Student: The target residue that catches my eye is a tryptophan in a loop, a broad aromatic surface with both acidic and basic residues around it. The target is a ChrR-like cupin domain-containing protein from Actinomycetes, and the binder is an antibody Fv, with heavy chain HC and light chain LC. Here are the starting sequences.
Target: MTDENSDVWVVQVDEVEAVEVAPGIRRRRLSTTEWASGWLYDFAPGAEWPEVDVHEGEERYYVVSGEFVDRGRRLGPGSYVVFAPGSRHQPRTDTGARMLGISILNR
Starting binder: VH: QVQLQQSGPELVRPGASVKISCKASGYTLTNINRNWVKQRPGQGLEWIGWISPRNGDTKYNEKFKGKATLTVDKSSSTAFMQLSSLTSEDSAVYFCATLPGRSGDYWGQGTTVTVSS VL: DIVMTQAAFSNPVTLGTSASISCRSSKSYDPLDPFFDIYWYLQRPGQSPQLLIYRASKRASGVPDRFSGSGSGTDFALRISRVEAEDVGVYYCGQREALAITFGTGTKLELK

Predicted complex (target, then binder):
């Protein structure tokens, strides 16, 4: 839902349709601007990003629930992660997890 | 060497079923999804679906639901596709392939299925 | 469902000249979406398809730099500078969105 009288847009994530984008990974698109896109990802237990992800711009994520294994770290709820342009990773979860992801255009 | 090796050509009668295989060799391919692609003589490529060797999960192109059934044998790194209720429209070359990406992709050599009366 | 549209034939080309092959998708490409890719393949006679381009414009490993991809939104092109005899075949654009793959109808590159 958006507020047409504002330069602020609000999205209720429970009203956004989740789409399976890879085996065991569902995604909600939360925002798209000229500079950035925001997504909510739900990983089922045992899910792994399908290939090494190489970031064209800056990527960030915040772990909402569960635990991700990424770049040799175990990242629980409250973890805030920033990836510089050109960075590589392949996140997975053993038990299931949710993250809020932001992709930022590299200028 | 890393490769996808498919089973040999099949000559079958209408109404029968056929099962073709795609074996991955090389440790880098054992957990990678196998896609199946149909190509009729002189025609383009049609994606059928994929199967995960990790857990057996599948996704099908709606056009091929009921026609194709994908399975996997994890111990041999071999994916299978069964085509049922064969008609002349099923005569084609069938490829298995990995998902395209940065490192390129791998394609099997193709398996020719010929349905004739 | 996504549709990828190509002309069946390119204009015939002379060896050493440039060729361009077009593709149109029914859905707009978002380059920030890691699950939305645009591909180009070459299938030479009697062979399996060979990946040339991914992410609309990036060359796959081992692909000569005379191949280049371009485009945005719904319109994409593959350019081949200095066409060689080995470039003859059928060129397919393709798209992956989420778990599904769609191929274009193919464009045959012919020599004069």
């Amino acid at each position: 839902m958006t507020d047409e009288n504002s330069d602020v847009w609000v999205v209720q994530v429970d009203e956004v349709e989740a789409v399976e984008v890879a085996p065991g990974i569902r995604r909600r698109r939360l925002s798209t601007t000229e500079w950035a896109s925001g997504w909510l990802y739900d990983f089922a237990p045992g899910a792994e990003w399908p290939e090494v992800d190489v970031h064209e711009g800056e990527e960030r994520y915040y772990v909402v629930s569960g635990e991700f294994v990424d770049r040799g770290r175990r990242l629980g709820p409250g973890s805030y992660v920033v990836f510089a342009p050109g960075s590589r990773h392949q996140p997975r979860t053993d038990t299931g997890a949710r993250m809020l992801g932001i992709s930022i255009l590299n200028r | 060497q890393v490769q996808l090796q498919q089973s040999g050509p099949e000559l079958v009668r209408p109404g029968a079923s056929v099962k073709i295989s795609c074996k991955a060799s090389g440790y880098t391919l054992t957990n990678i999804n196998r896609n199946w692609v149909k190509q009729r003589p002189g025609q383009g490529l049609e994606w059928i679906g994929w199967i995960s060797p990790r857990n057996g999960d599948t996704k099908y192109n709606e056009k091929f639901k009921g026609k194709a059934t994908l399975t996997v044998d994890k111990s041999s790194s071999t994916a299978f596709m069964q085509l049922s209720s064969l008609t002349s429209e099923d005569s084609a070359v069938y490829f298995c392939a990995t998902l395209p990406g940065r490192s390129g992709d791998y394609w099997g050599q193709g398996t020719t299925v010929t349905v004739s009366s | 469902d996504i549709v990828m549209t190509q002309a069946a034939f390119s204009n015939p080309v002379t060896l050493g000249t440039s060729a361009s092959i077009s593709c149109r998708s029914s859905k707009s490409y978002d380059p920030l979406d890691p699950f939305f890719d645009i591909y180009w393949y070459l299938q030479r006679p009697g062979q399996s398809p060979q990946l040339l381009i991914y992410r609309a414009s990036k060359r796959a490993s081992g692909v000569p730099d005379r191949f280049s991809g371009s485009g945005s939104g719904t319109d994409f092109a593959l350019r081949i500078s200095r066409v060689e005899a080995e470039d003859v075949g059928v060129y397919y654009c393709g798209q992956r969105e989420a778990l599904a793959i769609t191929f274009g109808t193919g464009t045959k590159l012919e020599l004069k």

Tutor: That tryptophan is the target's Trp49. Near it lie the target's Arg27 and Arg29, its acidic Glu48, Glu51 and Glu56, and a greasy patch that includes Val21, Ala22 and Pro50. Nothing here is measured: the structures and the rankings alike are computed, the rankings from how a model scores each interface. Residues are numbered straight along each chain, not by an antibody scheme.

Student: Start with the third heavy-chain loop. What does HC Gly101 to Arg do?

Tutor: Predicted affinity is essentially unchanged, so the parent sequence stays as it is. Gly101 makes no steady contact with the target, and neither does Arg101. A large, charged side chain has little to offer if it finds no partner, which probably explains the flat result.

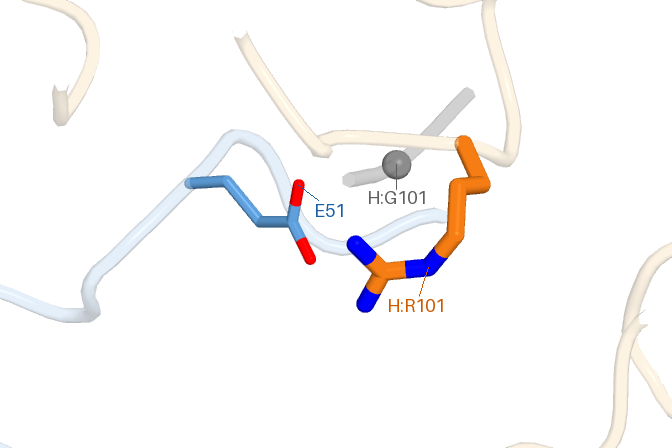
HC Gly101 to Arg, with the old side chain in gray, the new one in orange and the target's Glu51 in blue. Each close-up shows one of several predicted models, with close polar atoms joined by dashes; the text follows the consensus of the predictions, so the two can differ.

Student: Now a pair in the light chain: LC Asp33 to Ser in the first loop, with LC Leu99 to Met in the third.

Tutor: Together they are predicted to impair binding severely, and the parent sequence is kept. In the parent, LC Asp33 forms salt bridges with the target's Arg27 and Arg29 and packs against Trp39, while LC Leu99 packs on Glu20, Val21 and Ala22. The model finds no reliable placement for the double variant. Serine lacks the negative charge that faces the two arginines, a likely part of the problem, but the pair can't be split into separate effects.

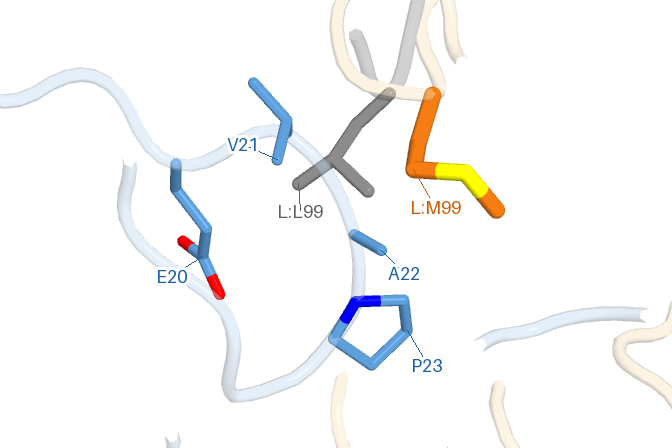
LC Leu99 to Met, laid onto the earlier design's pose, with the target's Glu20, Val21, Ala22 and Pro23.

Student: Take position 99 alone, then: LC Leu99 to Arg.

Tutor: It ranks far worse, and the parent sequence stands. Leu99 rests on Val21 and Ala22, with Glu20 beside them; with arginine there, no dependable pose emerges. A long, charged side chain is probably a poor substitute for a greasy one on this mostly nonpolar patch.

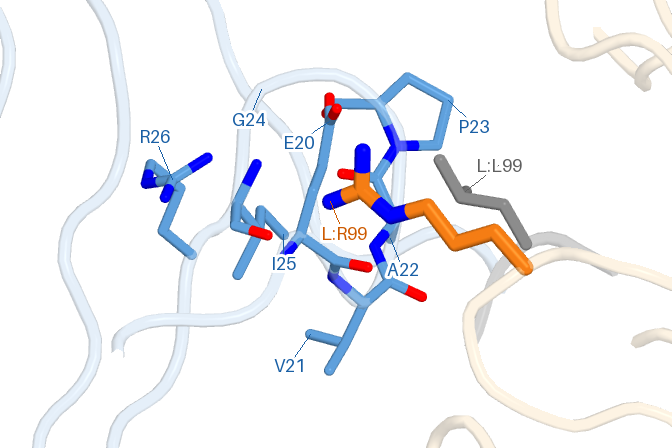
LC Leu99 to Arg, laid onto the earlier design's pose, near the target's Glu20, Val21, Ala22 and neighboring residues through Arg26.

Student: What about LC Phe35 to Gly, in the first light-chain loop?

Tutor: This variant falls far behind in the prediction and isn't carried forward. Phe35 packs on the target's Val21, Ala22, Tyr41, Trp49 and Pro50. Glycine has no side chain to cover any of them, the likely reason the model can't place the variant with confidence.

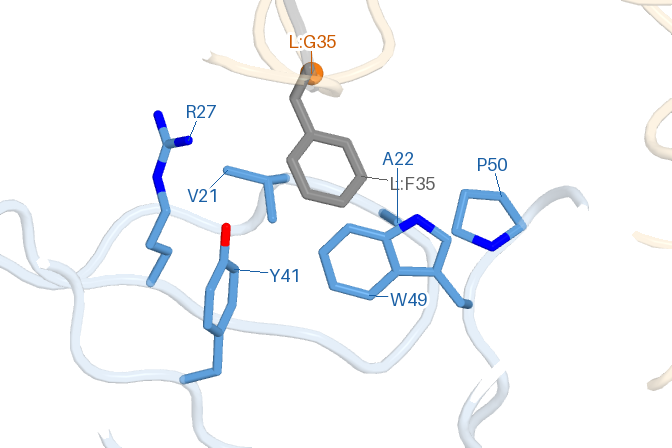
LC Phe35 to Gly, laid onto the earlier design's pose, with the target's Val21, Ala22, Arg27, Tyr41, Trp49 and Pro50.

Student: Back to position 33, now with an aromatic residue: LC Asp33 to Tyr.

Tutor: Predicted affinity falls sharply, so the parent sequence remains. Asp33 pairs with Arg27 and Arg29 and also touches Trp39. Tyrosine could in principle stack on a tryptophan, but it carries no negative charge for the arginines, and the model reaches no trustworthy pose. The missing charge is the simplest inference.

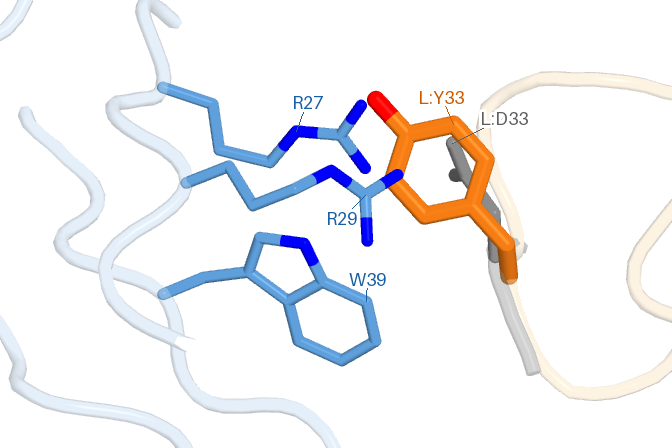
LC Asp33 to Tyr, laid onto the earlier design's pose, with the target's Arg27, Arg29 and Trp39.

Student: And LC Asp33 to Lys, which reverses the charge?

Tutor: It is predicted to bind far more weakly, and the parent sequence holds. Where aspartate bridges Arg27 and Arg29, lysine would put a positive charge beside two others. Repulsion is a reasonable explanation, though without a credible pose it can't be seen directly.

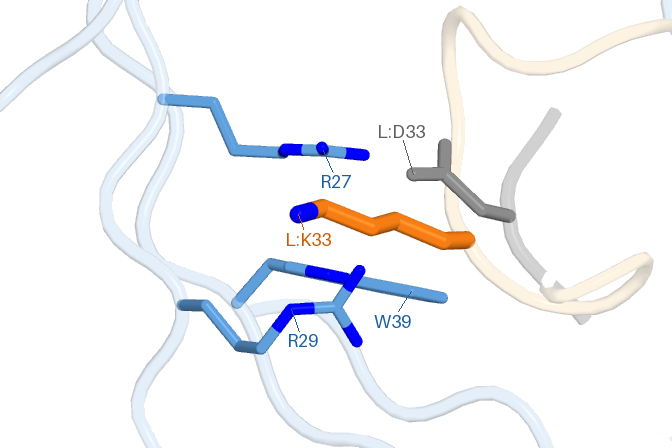
LC Asp33 to Lys, laid onto the earlier design's pose, with the target's Arg27, Arg29 and Trp39.

Student: Next, two mutations at once: LC Pro34 to Met and LC Leu99 to Phe.

Tutor: The pair ranks far worse and is set aside. LC Pro34 packs on the target's Trp39 and Trp49, and LC Leu99 on Glu20, Val21 and Ala22. Both replacements are nonpolar, so loss of greasy character doesn't explain the drop. The larger side chains may fit poorly, but no clear pose supports that, and neither mutation can be blamed alone.

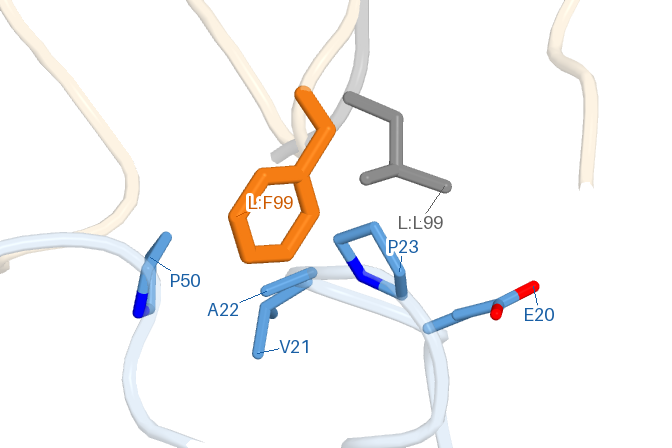
LC Leu99 to Phe, laid onto the earlier design's pose, with the target's Glu20, Val21, Ala22, Pro23 and Pro50.

Student: Over to the second heavy-chain loop: HC Arg54 to Leu.

Tutor: This one is predicted to impair binding, plainly though not drastically, and the parent sequence stays. Arg54 only grazes the target's Glu48, and the leucine variant has no pose firm enough to compare. Leucine gives up a positive charge near an acidic residue, which may account for the loss.

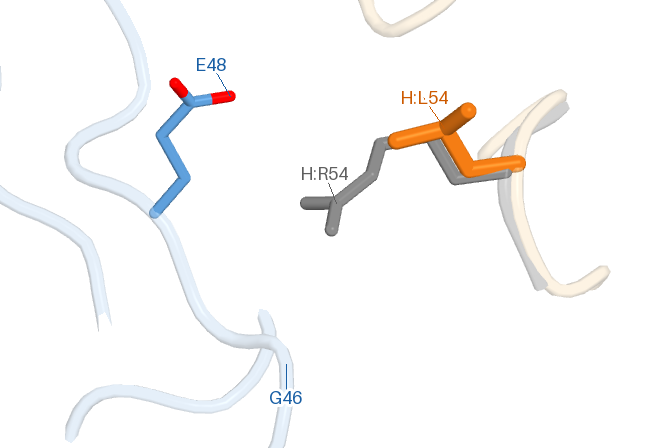
HC Arg54 to Leu, laid onto the earlier design's pose, with the target's Gly46 and Glu48.

Student: LC Asp30 to Ser, at the start of the first light-chain loop?

Tutor: It comes out far behind in the prediction, leaving the parent sequence in place. Asp30 forms a salt bridge with the target's Arg29. Serine is polar but uncharged, so it can't replace that bridge, and the variant's placement is uncertain.

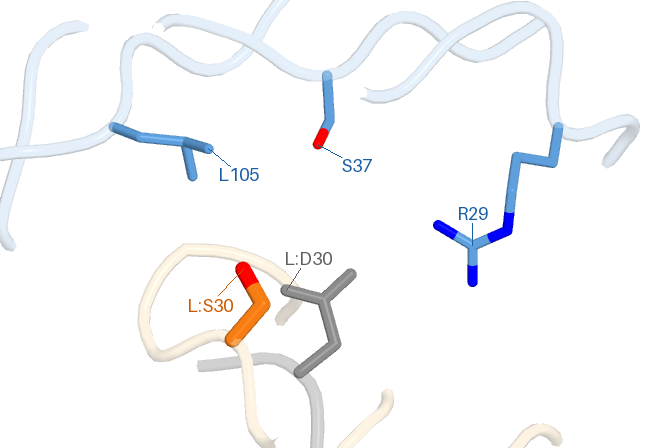
LC Asp30 to Ser, with the target's Arg29, Ser37 and Leu105.

Student: LC Phe35 to His keeps a ring at that position. How does it do?

Tutor: It ranks worse, so phenylalanine stays. Phe35 lies against Val21, Ala22, Tyr41, Trp49 and Pro50. Histidine's ring is smaller and more polar, probably a weaker match for these surfaces, but the model offers no secure pose to test the idea.

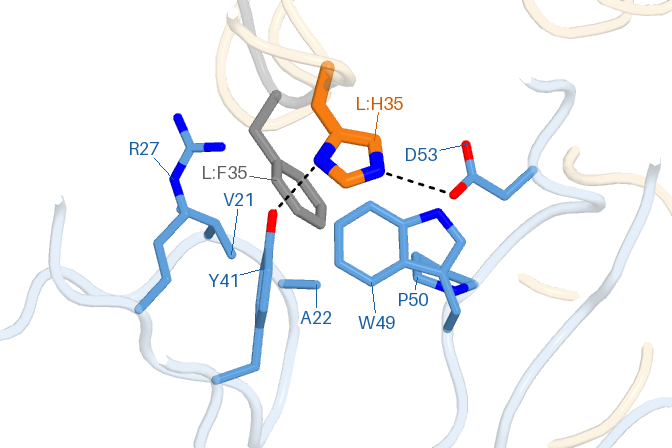
LC Phe35 to His, with the target's Val21, Ala22, Arg27, Tyr41, Trp49, Pro50 and Asp53.

Student: Position 30 again, with the charge kept and the side chain lengthened: LC Asp30 to Glu.

Tutor: This mutation is predicted to improve binding, and the variant becomes the new parent sequence. Both the old aspartate and the new glutamate form a salt bridge with the target's Arg29. Elsewhere, LC Leu99 now also packs on Pro50. The extra reach of glutamate may suit Arg29 better, though the contacts don't prove it.

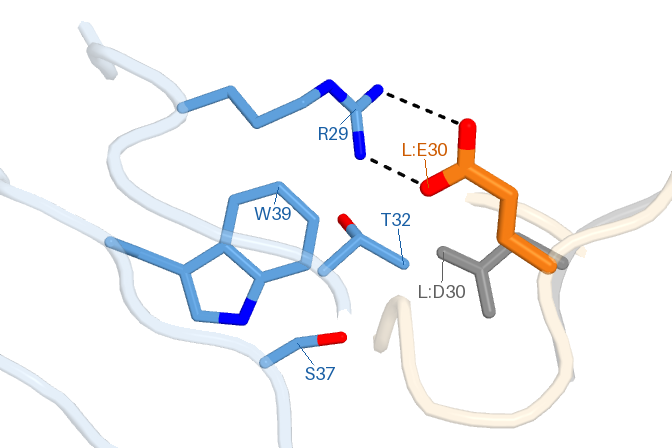
LC Asp30 to Glu, with the target's Arg29, Thr32, Ser37 and Trp39.

Student: On that new parent, what does LC Asp33 to Pro do?

Tutor: Predicted affinity drops steeply, and the mutation is not kept. In this parent, Asp33 bridges Arg27 and packs on Trp39. Proline is nonpolar and can't supply the negative charge, a plausible cause, and no convincing pose is found.

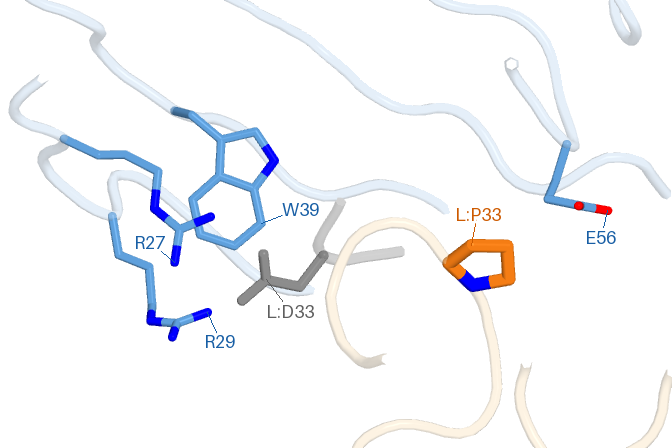
LC Asp33 to Pro, laid onto the earlier design's pose, with the target's Arg27, Arg29, Trp39 and Glu56.

Student: Does the new parent change the answer for LC Phe35 to Gly?

Tutor: No: the variant is again predicted to bind much more weakly, and the parent sequence is unchanged. Phe35 here packs on Val21, Tyr41, Trp49 and Pro50. Glycine again removes the whole ring, and again the model has no firm placement.

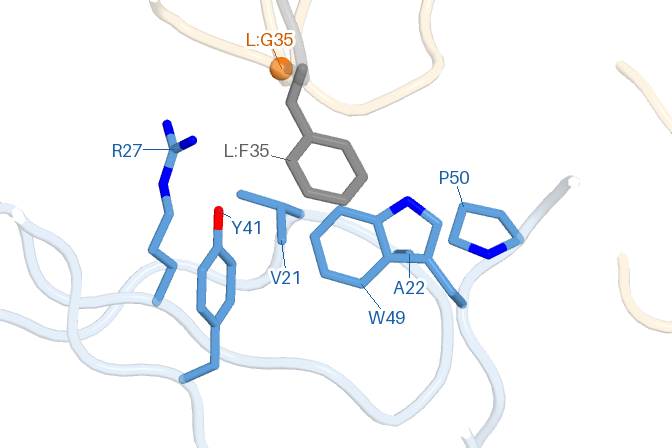
LC Phe35 to Gly in the newer parent, laid onto the earlier design's pose, with the target's Val21, Ala22, Arg27, Tyr41, Trp49 and Pro50.

Student: In the first heavy-chain loop, HC Asn33 to Gly also removes a side chain.

Tutor: It ranks far better and becomes the parent sequence. Asn33 has no steady contact with the target, whereas Gly33 makes a hydrogen bond to Glu51 through its own backbone. HC Trp50 gains packing on Pro50 and a hydrogen bond to Glu51, and HC Arg54 now packs on Glu48. There are costs: LC Leu32 loses Ser103, LC Pro34 loses Trp49, and LC Arg96 loses a salt bridge with Glu51. The smaller residue probably lets the heavy chain sit closer to this acidic stretch.

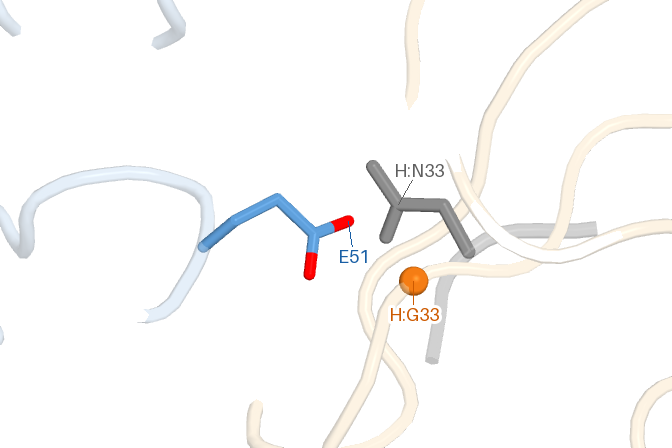
HC Asn33 to Gly, with the target's Glu51.

Student: HC Pro100 to Asn, in the third heavy-chain loop?

Tutor: The prediction shows no meaningful difference, so Pro100 is retained. Proline makes no steady contact, and asparagine merely brushes the target's Glu51. Meanwhile HC Leu99 loses its packing on Glu51, so a faint gain and a small loss may roughly cancel.

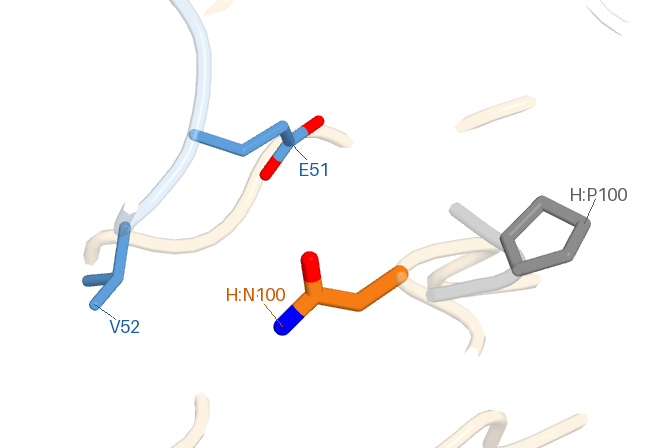
HC Pro100 to Asn, with the target's Glu51 and Val52.

Student: LC Phe35 to Tyr seems the gentlest change at that position, just one added hydroxyl.

Tutor: Even so, it is predicted to impair binding badly, and the parent sequence remains. Phe35 packs on Val21, Arg27, Tyr41, Trp49 and Pro50; Tyr35 keeps all of these except Pro50. The polar hydroxyl may be unwelcome in a largely greasy setting, but the contacts alone don't explain so large a fall.

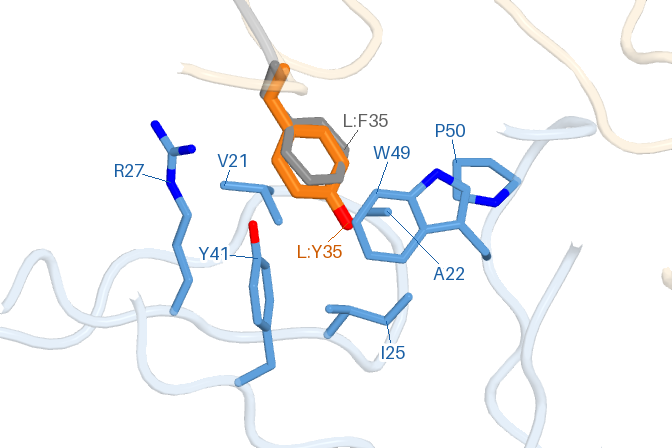
LC Phe35 to Tyr, with the target's Val21, Ala22, Ile25, Arg27, Tyr41, Trp49 and Pro50.

Student: HC Ile32 to His, beside the glycine at 33?

Tutor: It lands level with the parent sequence, which is kept. Isoleucine and histidine each touch the target's Glu51 only lightly. With so little contact either way, the side chain's character probably matters little here.

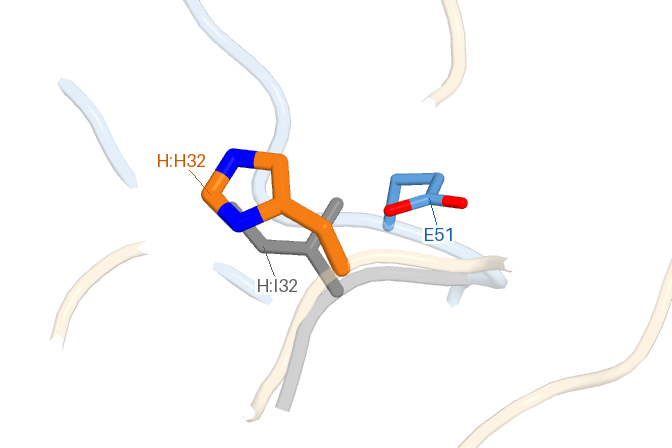
HC Ile32 to His, with the target's Glu51.

Student: One more pair: HC Asn31 to Asp with LC Glu97 to Tyr.

Tutor: Together they come out ahead in the prediction, and the variant becomes the parent sequence. Neither Asn31 nor Asp31 steadily contacts the target. Glu97 makes no steady contact either, while Tyr97 lightly meets the target's Arg27. That slim change hardly explains the gain, and the credit can't be divided between the two.

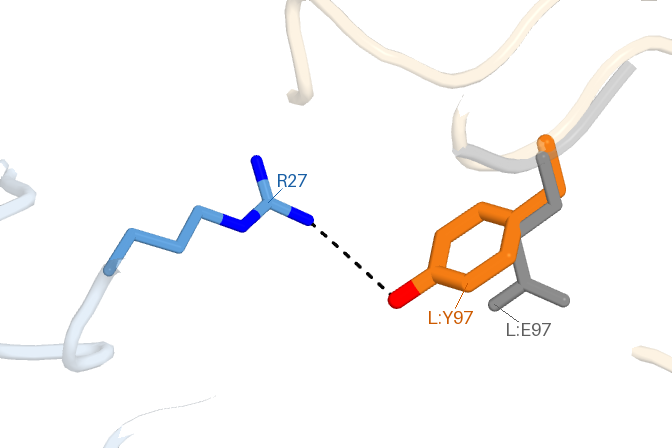
LC Glu97 to Tyr, with the target's Arg27.

Student: Which sequence is the overall best, then?

Tutor: It is this last parent, carrying LC Asp30 to Glu, HC Asn33 to Gly, HC Asn31 to Asp and LC Glu97 to Tyr. It ranks far better than the starting binder, and its predicted interface is confident.
Final binder: VH: QVQLQQSGPELVRPGASVKISCKASGYTLTDIGRNWVKQRPGQGLEWIGWISPRNGDTKYNEKFKGKATLTVDKSSSTAFMQLSSLTSEDSAVYFCATLPGRSGDYWGQGTTVTVSS VL: DIVMTQAAFSNPVTLGTSASISCRSSKSYEPLDPFFDIYWYLQRPGQSPQLLIYRASKRASGVPDRFSGSGSGTDFALRISRVEAEDVGVYYCGQRYALAITFGTGTKLELK

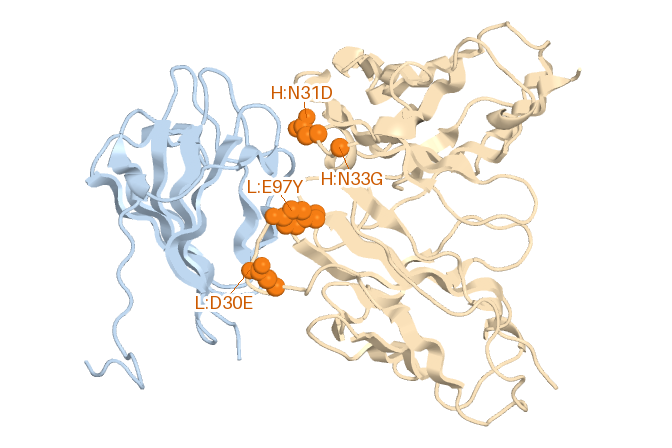
The whole final complex, with the target in pale blue, the binder in pale orange and the side chains that differ from the start as orange spheres.

Student: What does this target want from a binder?

Tutor: The predictions favor negative charge on the light chain facing the target's arginines. At LC 30, glutamate ranks above aspartate, and serine far below it, with Arg29 as the partner. At LC 33, aspartate is best kept for Arg27: tyrosine, lysine and proline each rank far worse, as does serine, though serine was tried only alongside another mutation.

At LC 35, they favor phenylalanine against Val21, Tyr41, Trp49 and Pro50. Avoid glycine, histidine and even tyrosine there. At LC 99, keep leucine and avoid arginine; methionine and phenylalanine remain unresolved, since each came with a second mutation.

On the heavy chain, favor glycine at 33, where its backbone meets Glu51 and Trp50 joins in. Keep arginine at 54 rather than leucine: in the final model it forms a salt bridge with Glu48. HC 32, 100 and 101 look tolerant of the single changes tried. HC Asp31 and LC Tyr97 are worth keeping as a pair, with their separate value still open. In short, the predictions favor acidic side chains for Arg27 and Arg29, a nonpolar aromatic ring by Trp49, and a close heavy-chain approach to Glu48 and Glu51.